The target is a DUF3467 domain-containing protein from the Patescibacteria group.

Target sequence: MADKPKEIKVNPNTVVGTNYAQLVGVSVTDMDVTLEFVFINPRNNSEGVVVSRVTLPKDVALSLAEKINSTIQIHDKKTTKKI

Starting minibinder: SERLRRRRLPEGSTRDMVFVDIENRTVYQVKVRLEGGRLHATFPPNSGFSPAEERELRARIEALPGDATHQQLRAVALRALLEVAAEELARRRQ

This is the structural model for those sequences.
């Protein structure tokens, strides 16, 4: 039992086995950034459900954006190297 | 501590909101400022909204009280986007 995997308790109201979303809202203030991932009802596109919402301190959000960009660039360099 | 005070937009400050339609890679943008106790919406060039959509979204945002919380602002903007741009969003999804 010494090496059992870390167990994360999943709240069904925030994770429902799928993370499908068609729209992302990014909202910025002086203090923070909020990301909202929205599932849009395919039968009525004026209806949507926020399936995930995360608020980050602005400096953390900036760091995340920088890491996303740099990780994509590293991956793309590996891909263009392959022929 | 400082996070508890972020329940509403401070006077003279802004909330910049961007919505990305992931499937069609379309971007919608609106900026909200609290000035003189009232909310004001502005749209950058190429906001992603038509002029009629900008007018409707502006009207909905500016109808909110000046002490609206950040959660209320996000909810109104998202709901308005979905209702105002529903035809365009649906067409772009194909």

All structures and binding effects described here are predicted by computation rather than measured in a laboratory.

## Design 1: position 18

The first mutation puts glutamine in place of Val18, a residue in the binder's first strand whose backbone hydrogen-bonds to that of target Val26. Predicted affinity is essentially unchanged, and the starting design remains the incumbent, the best so far. Gln18 makes the same bond, which needs no side-chain atoms.

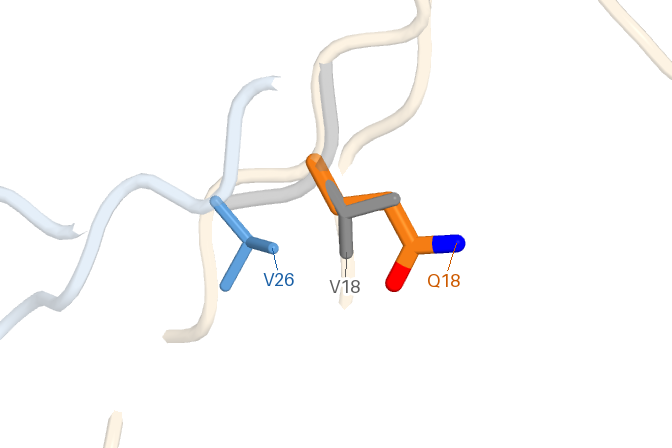
Glutamine in place of Val18 beside target Val26, with the old side chain gray, the new one orange and the target blue. In every panel, a dashed line is a polar contact in that particular model; the discussion ignores those that don't recur across predictions.

## Design 2: positions 15 and 22

Next come proline in place of Arg15, which hydrogen-bonds to target Ser27, and glutamate in place of Ile22, a loop residue that pairs backbones with target Gln22 and rests against target Gln22, Leu23 and Val24. The calculation strongly disfavors this design. It yields no reliable bound arrangement, so new contacts are unknown. Proline may disrupt the strand, and glutamate may suit the nonpolar patch poorly.

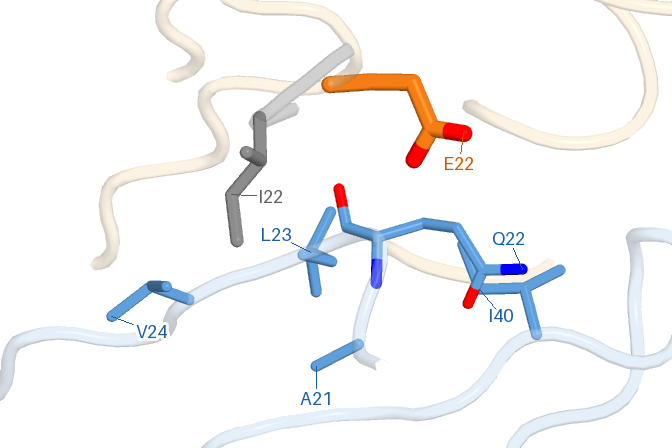
Glutamate in place of Ile22, overlaid on the earlier pose near target Gln22, Leu23 and Val24.

## Design 3: positions 18 and 85

This design has alanine in place of Val18, the backbone partner of target Val26, and arginine in place of Ala85, which makes no steady target contact from the binder's third helix. It is predicted to bind better and becomes the incumbent. Ala18 keeps the backbone bond, while Arg85 reaches target Ile40. Arginine's long hydrocarbon stem may add useful packing, though either mutation could be responsible.

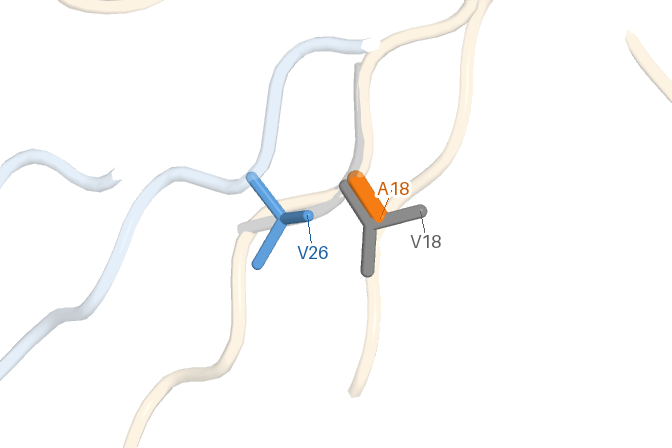
Alanine in place of Val18, opposite target Val26.

## Design 4: position 14

Methionine goes in place of Thr14, a strand residue that only grazes target Val28 and Thr29. The predicted effect is neutral, and the incumbent stays. Met14 also brushes target Asp30, but its contacts all seem too light to matter.

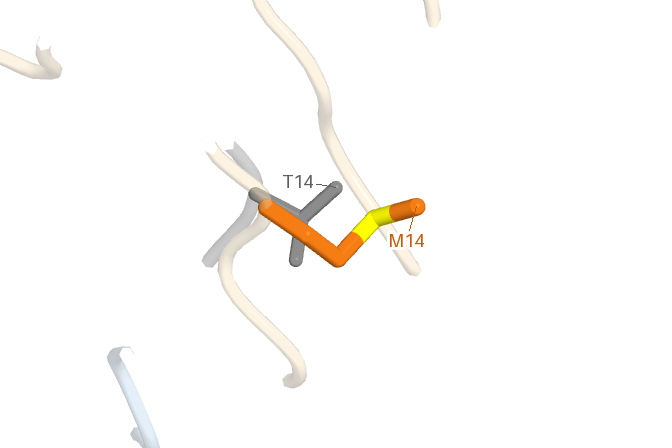
Methionine in place of Thr14, with no target residue near enough to draw.

## Design 5: position 81

In the third helix, valine goes in place of Leu81, which lies against target Leu23. Predicted affinity increases, so Val81 is carried forward. The smaller side chain scarcely reaches target Leu23, while binder Arg15 gains contact with target Thr29. The binder may settle differently, but the local contacts do not explain the gain.

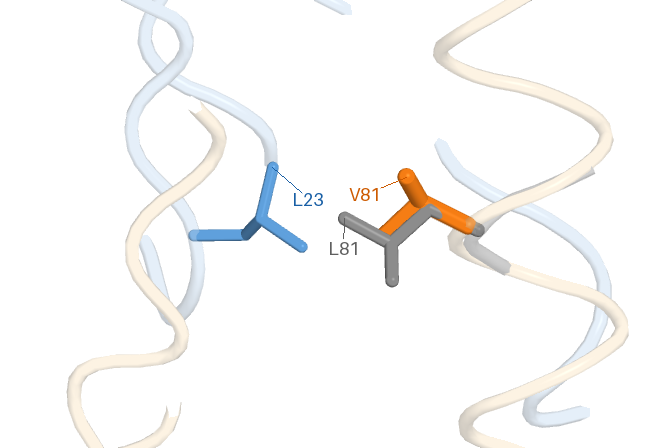
Valine in place of Leu81, beside target Leu23.

## Design 6: positions 23 and 85

The mutations are isoleucine in place of Glu23, which hydrogen-bonds to target Tyr20 and leans on target Gln22, and glutamate in place of Arg85, which contacts target Ile40. Together they are predicted to be severely damaging. Ile23 keeps the packing but loses the hydrogen bond, and Glu85 only skims target Leu23 and Ile40. Either loss could contribute.

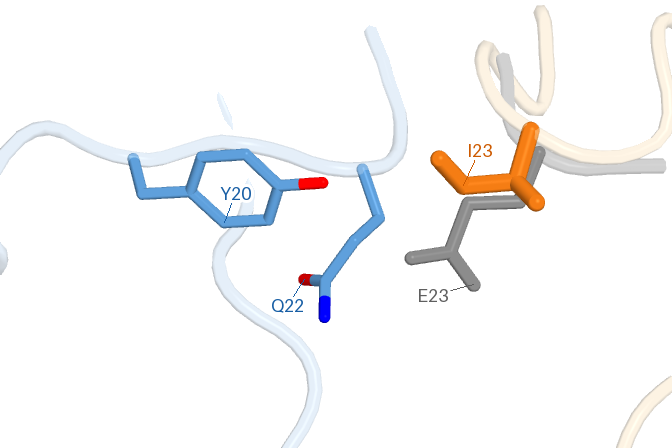
Isoleucine in place of Glu23, near target Tyr20 and Gln22.

## Design 7: positions 19 and 23

Isoleucine again goes in place of Glu23, the partner of target Tyr20 and Gln22, now with threonine in place of Phe19, which covers target Leu23 and Gly25. This design is predicted to bind worse than the incumbent. The bond to target Tyr20 disappears, and Thr19 reaches only target Leu23, which binder Asp21 and Leu82 now also contact. A broad ring probably covers the space over a glycine better than threonine can, though that effect is not isolated.

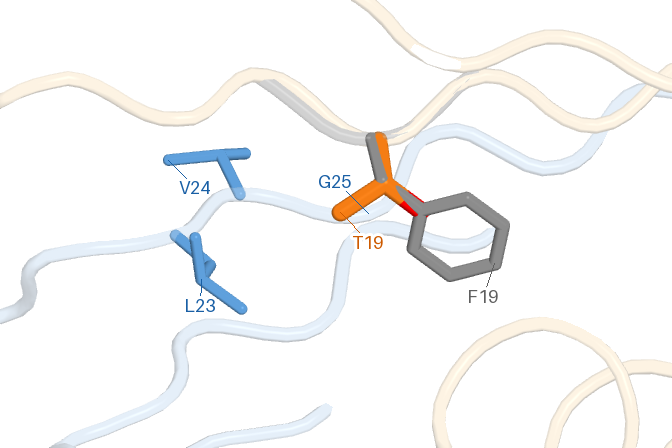
Threonine in place of Phe19, with target Leu23, Val24 and Gly25.

## Design 8: positions 16 and 82

Here leucine stands in place of Asp16, the backbone partner of target Val28, and serine in place of Leu82, which sits against target Ile40 and Ser46. Predicted affinity decreases sharply. Leu16 preserves the backbone bond and binder Val81 gains contact with target Leu23, but Ser82 makes only glancing contacts. Lost nonpolar bulk beneath the helix is a plausible cause.

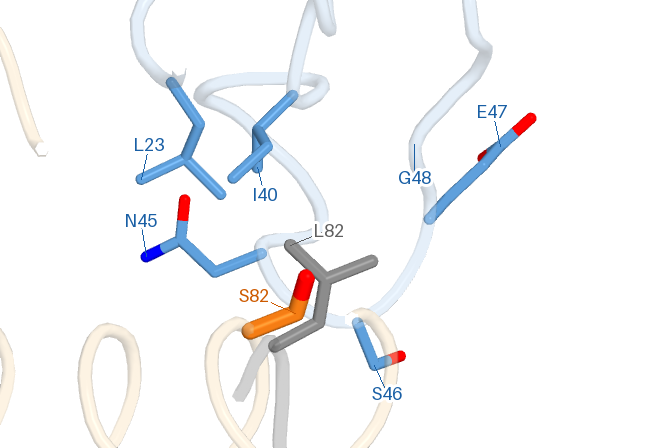
Serine in place of Leu82, near target Leu23, Ile40, Asn45 and Ser46.

## Design 9: positions 16 and 85

Glutamate in place of Asp16, which pairs with target Val28, accompanies tyrosine in place of Arg85, which rests on target Ile40. The predicted effect is strongly negative. Both new residues keep those contacts. Elsewhere, binder Val81 gains target Leu23 and binder Arg15 loses target Thr29, shifts that hardly explain so large a drop.

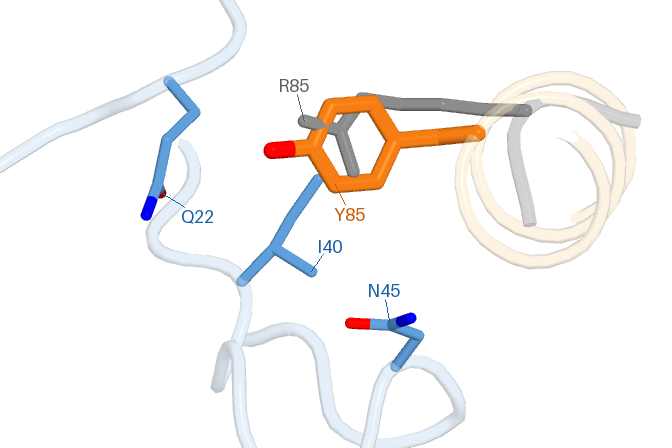
Tyrosine in place of Arg85, among target Gln22, Ile40 and Asn45.

## Design 10: positions 22 and 23

The binder's loop receives proline in place of Ile22 and glutamine in place of Glu23. Both old residues touch target Gln22, with Ile22 also bonding to its backbone and contacting target Val24, and Glu23 bonding to target Tyr20. The calculation disfavors the pair. Pro22 merely brushes target Gln22, Gln23 has no lasting contact, and binder Arg15 loses target Thr29. Proline lacks an amide hydrogen, which may explain the missing backbone bond.

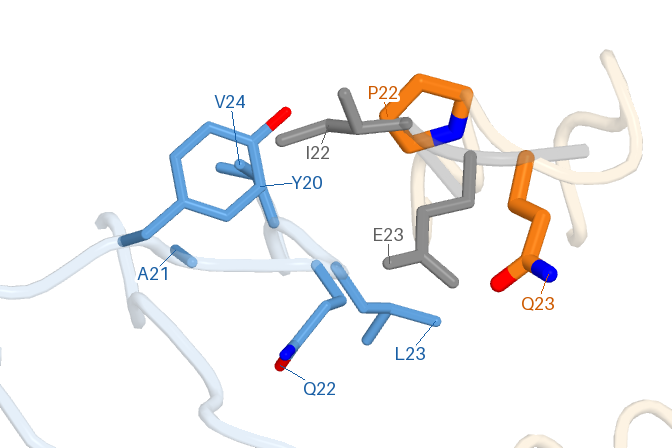
Proline in place of Ile22 and glutamine in place of Glu23, along target Tyr20 to Val24.

## Design 11: positions 15 and 23

Methionine goes in place of Arg15, which bonds to target Ser27 and touches target Thr29, and aspartate in place of Glu23, the partner of target Tyr20 and Gln22. The combination is predicted to be advantageous and becomes the incumbent. Met15 lies across target Ser27 and Thr29, while Asp23 hardly reaches the old partners. Binder His70 and Val81 gain contacts with target Thr29 and Leu23, respectively. The added packing may outweigh the lost hydrogen bonds, but neither mutation can be credited alone.

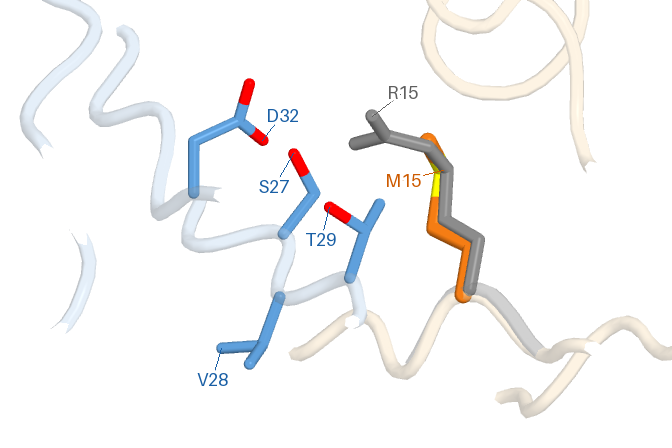
Methionine in place of Arg15, near target Ser27, Thr29 and Asp32.

## Design 12: positions 15 and 85

This design carries tryptophan in place of Met15, which spans target Ser27 and Thr29, and leucine in place of Arg85, the neighbor of target Ile40. It is predicted to bind far worse. Trp15 retains only target Thr29, and Leu85 grazes target Leu23 and Ile40. Binder Leu82 gains target Gly48, but binder Arg7 loses a salt bridge to target Asp32. Shape and reach appear to matter more here than hydrophobicity alone.

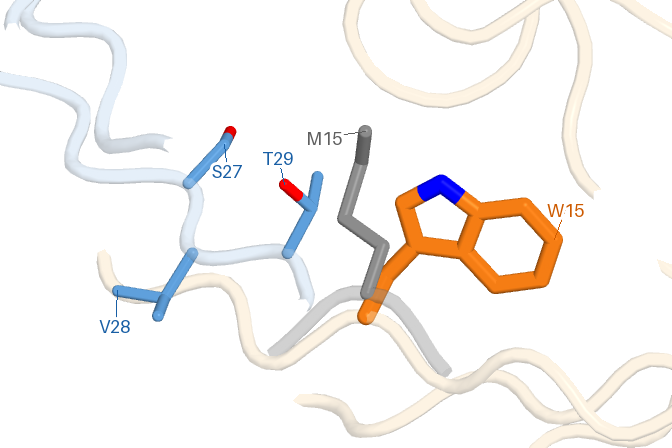
Tryptophan in place of Met15, beside target Ser27, Val28 and Thr29.

## Design 13: positions 23 and 68

Valine goes in place of Asp23, which lightly touches target Tyr20 and Gln22, and leucine in place of Ala68, a loop residue without steady target contact. Predicted affinity decreases. Val23 rests on target Gln22, Leu68 stays unengaged, and binder Glu83 gains target Ser46. The cost may arise elsewhere, as binder Arg7, Val81 and Arg85 lose their contacts with target Asp32, Leu23 and Ile40, respectively.

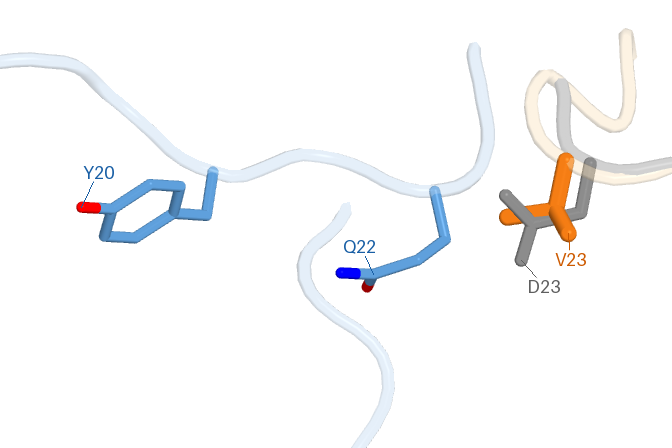
Valine in place of Asp23, near target Tyr20 and Gln22.

## Design 14: positions 16 and 70

Serine in place of Asp16, the backbone partner of target Val28, comes with leucine in place of His70, which meets target Thr29 from the third helix. The pair is predicted to be tolerated without gain, so the incumbent stands. Ser16 keeps the backbone bond, and Leu70 only skims target Thr29, suggesting that close packing there is dispensable.

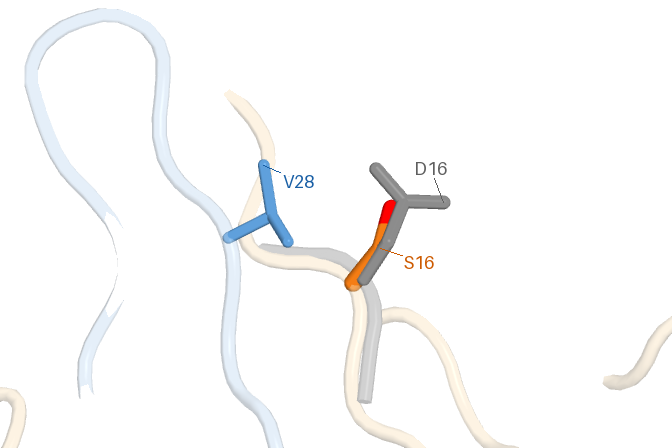
Serine in place of Asp16, opposite target Val28.

## Design 15: positions 15 and 20

Arginine returns in place of Met15, which contacts target Ser27 and Thr29, alongside serine in place of Val20, the backbone partner of target Val24. The calculation heavily disfavors this design. Arg15 bonds to target Ser27 and forms a salt bridge with target Asp32, and Ser20 keeps its backbone bond. However, binder Ile22 loses target Val24 and binder His70 loses target Thr29. New polar contacts apparently fail to repay the lost packing, and serine may also support the strand less well than valine.

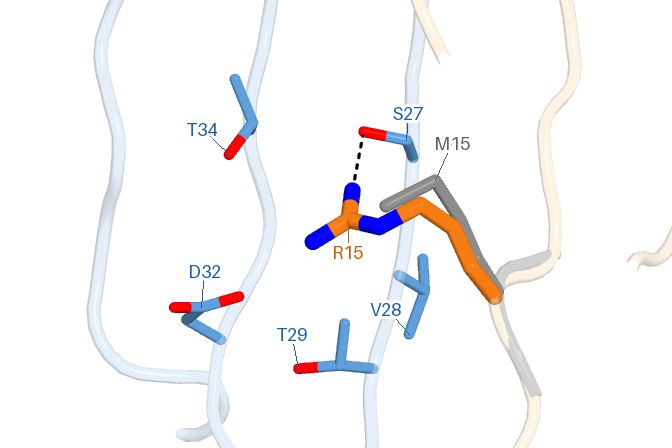
Arginine in place of Met15, with target Ser27, Thr29 and Asp32.

## Design 16: positions 20 and 87

Phenylalanine goes in place of Val20, which pairs with target Val24, and arginine in place of Glu87, a helix residue with no regular target partner. Predicted binding is about the same, and neither mutation is kept. Phe20 retains the backbone bond and adds contact with target Val26, while Arg87 stays unengaged. Binder Asp23 gains target Gln22 and binder His70 loses target Thr29, so gains and losses may balance.

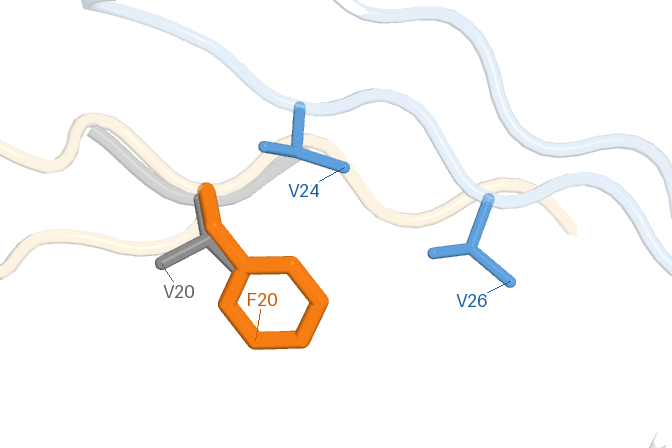
Phenylalanine in place of Val20, beside target Val24 and Val26.

## Design 17: positions 16 and 23

The mutations are tyrosine in place of Asp16, paired with target Val28, and glutamine in place of Asp23, loosely touching target Tyr20 and Gln22. The calculation shows no real preference, leaving the incumbent in place. Tyr16 holds the backbone bond, and Gln23 settles against target Gln22. Position 16 probably accepts a ring because it engages the target through its backbone.

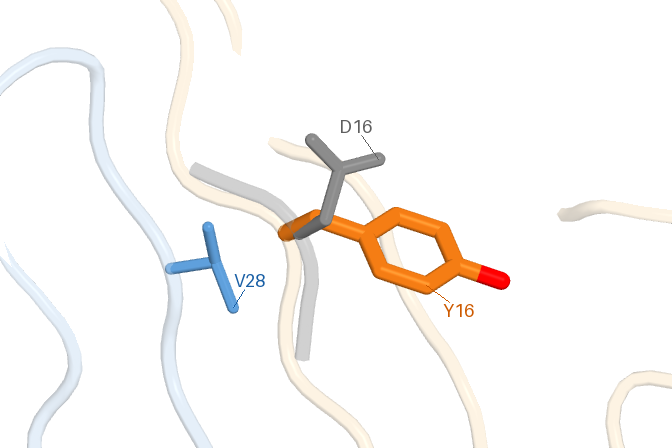
Tyrosine in place of Asp16, opposite target Val28.

## Design 18: positions 17 and 82

Tyrosine in place of Met17, which lies on target Ser27, joins threonine in place of Leu82, which contacts target Ile40 and Ser46. The predicted effect is negative. Tyr17 keeps its contact, but Thr82 loses target Ile40, as does binder Arg85, which shifts to target Gln22 and Leu23. Binder Phe19 and Ala86 also lose packing. As with serine, a small polar residue at 82 may leave target Ile40 poorly covered, although neither is tested alone.

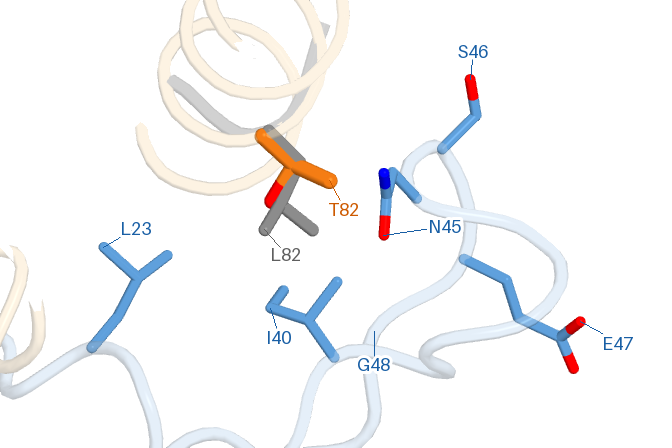
Threonine in place of Leu82, near target Leu23, Ile40 and Ser46.

## Design 19: positions 16 and 74

Leucine goes in place of Asp16, paired with target Val28, and histidine in place of Arg74. That helix arginine contacts target Ser27, Thr34 and Glu36, forming a salt bridge with the glutamate while sitting near the like charge of target Arg53. The design is predicted to bind worse. Leu16 keeps the backbone bond, and His74 keeps the packing but trades the salt bridge for hydrogen bonds to target Ser27 and Glu36. The lost charge pairing may be responsible, though binder Met15 and His70 also lose contacts.

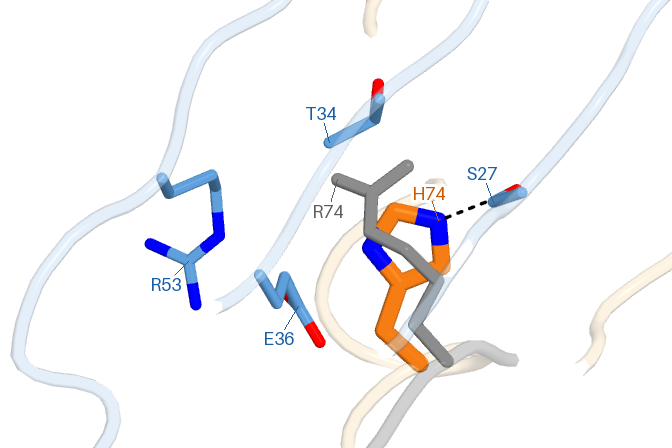
Histidine in place of Arg74, among target Ser27, Thr34, Glu36 and Arg53.

## What this target wants

The best overall is design 11, which carries Met15, Ala18, Asp23, Val81 and Arg85 and is predicted to bind far better than the start, with a confidently modelled interface.

Final sequence: SERLRRRRLPEGSTMDMAFVDIDNRTVYQVKVRLEGGRLHATFPPNSGFSPAEERELRARIEALPGDATHQQLRAVALRAVLEVRAEELARRRQ

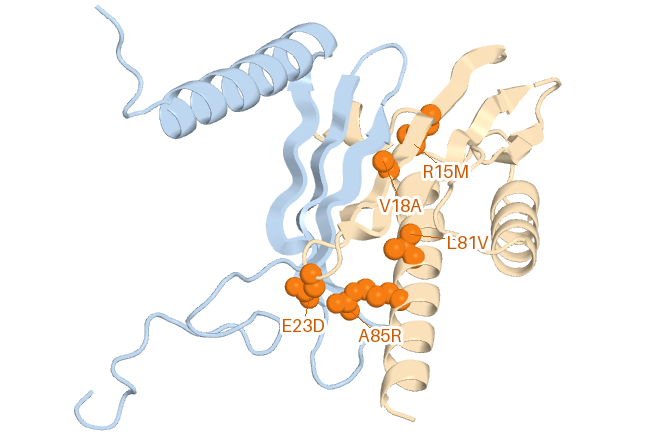
The whole final complex, with the target pale blue, the binder pale orange and side chains that differ from the start as orange spheres.

The predictions favor a binder that pairs a strand with the target's own. Binder positions 16, 18, 20 and 22 make backbone hydrogen bonds to target Val28, Val26, Val24 and Gln22, respectively. The first three accept some side-chain variety, although an intact backbone bond does not guarantee a good outcome. Along this stretch, the favored packing is nonpolar: methionine at 15 over target Ser27 and Thr29, phenylalanine at 19 over target Leu23 and Gly25, and isoleucine at 22 against target Val24.

From the third helix, the calculation favors arginine at 74 beside target Glu36, the compact valine at 81 near target Leu23, and leucine at 82 with arginine at 85 around target Ile40. Only the gain from Val81 is isolated by a single mutation, so the other preferences are inferred from pairs.

With that caveat, the predictions favor avoiding proline at 15 or 22, tryptophan at 15, glutamate at 22, small polar residues at 19, 20 or 82, and branched nonpolar residues at 23. They also favor keeping the arginines at 74 and 85, since every design that replaces one is predicted to bind worse.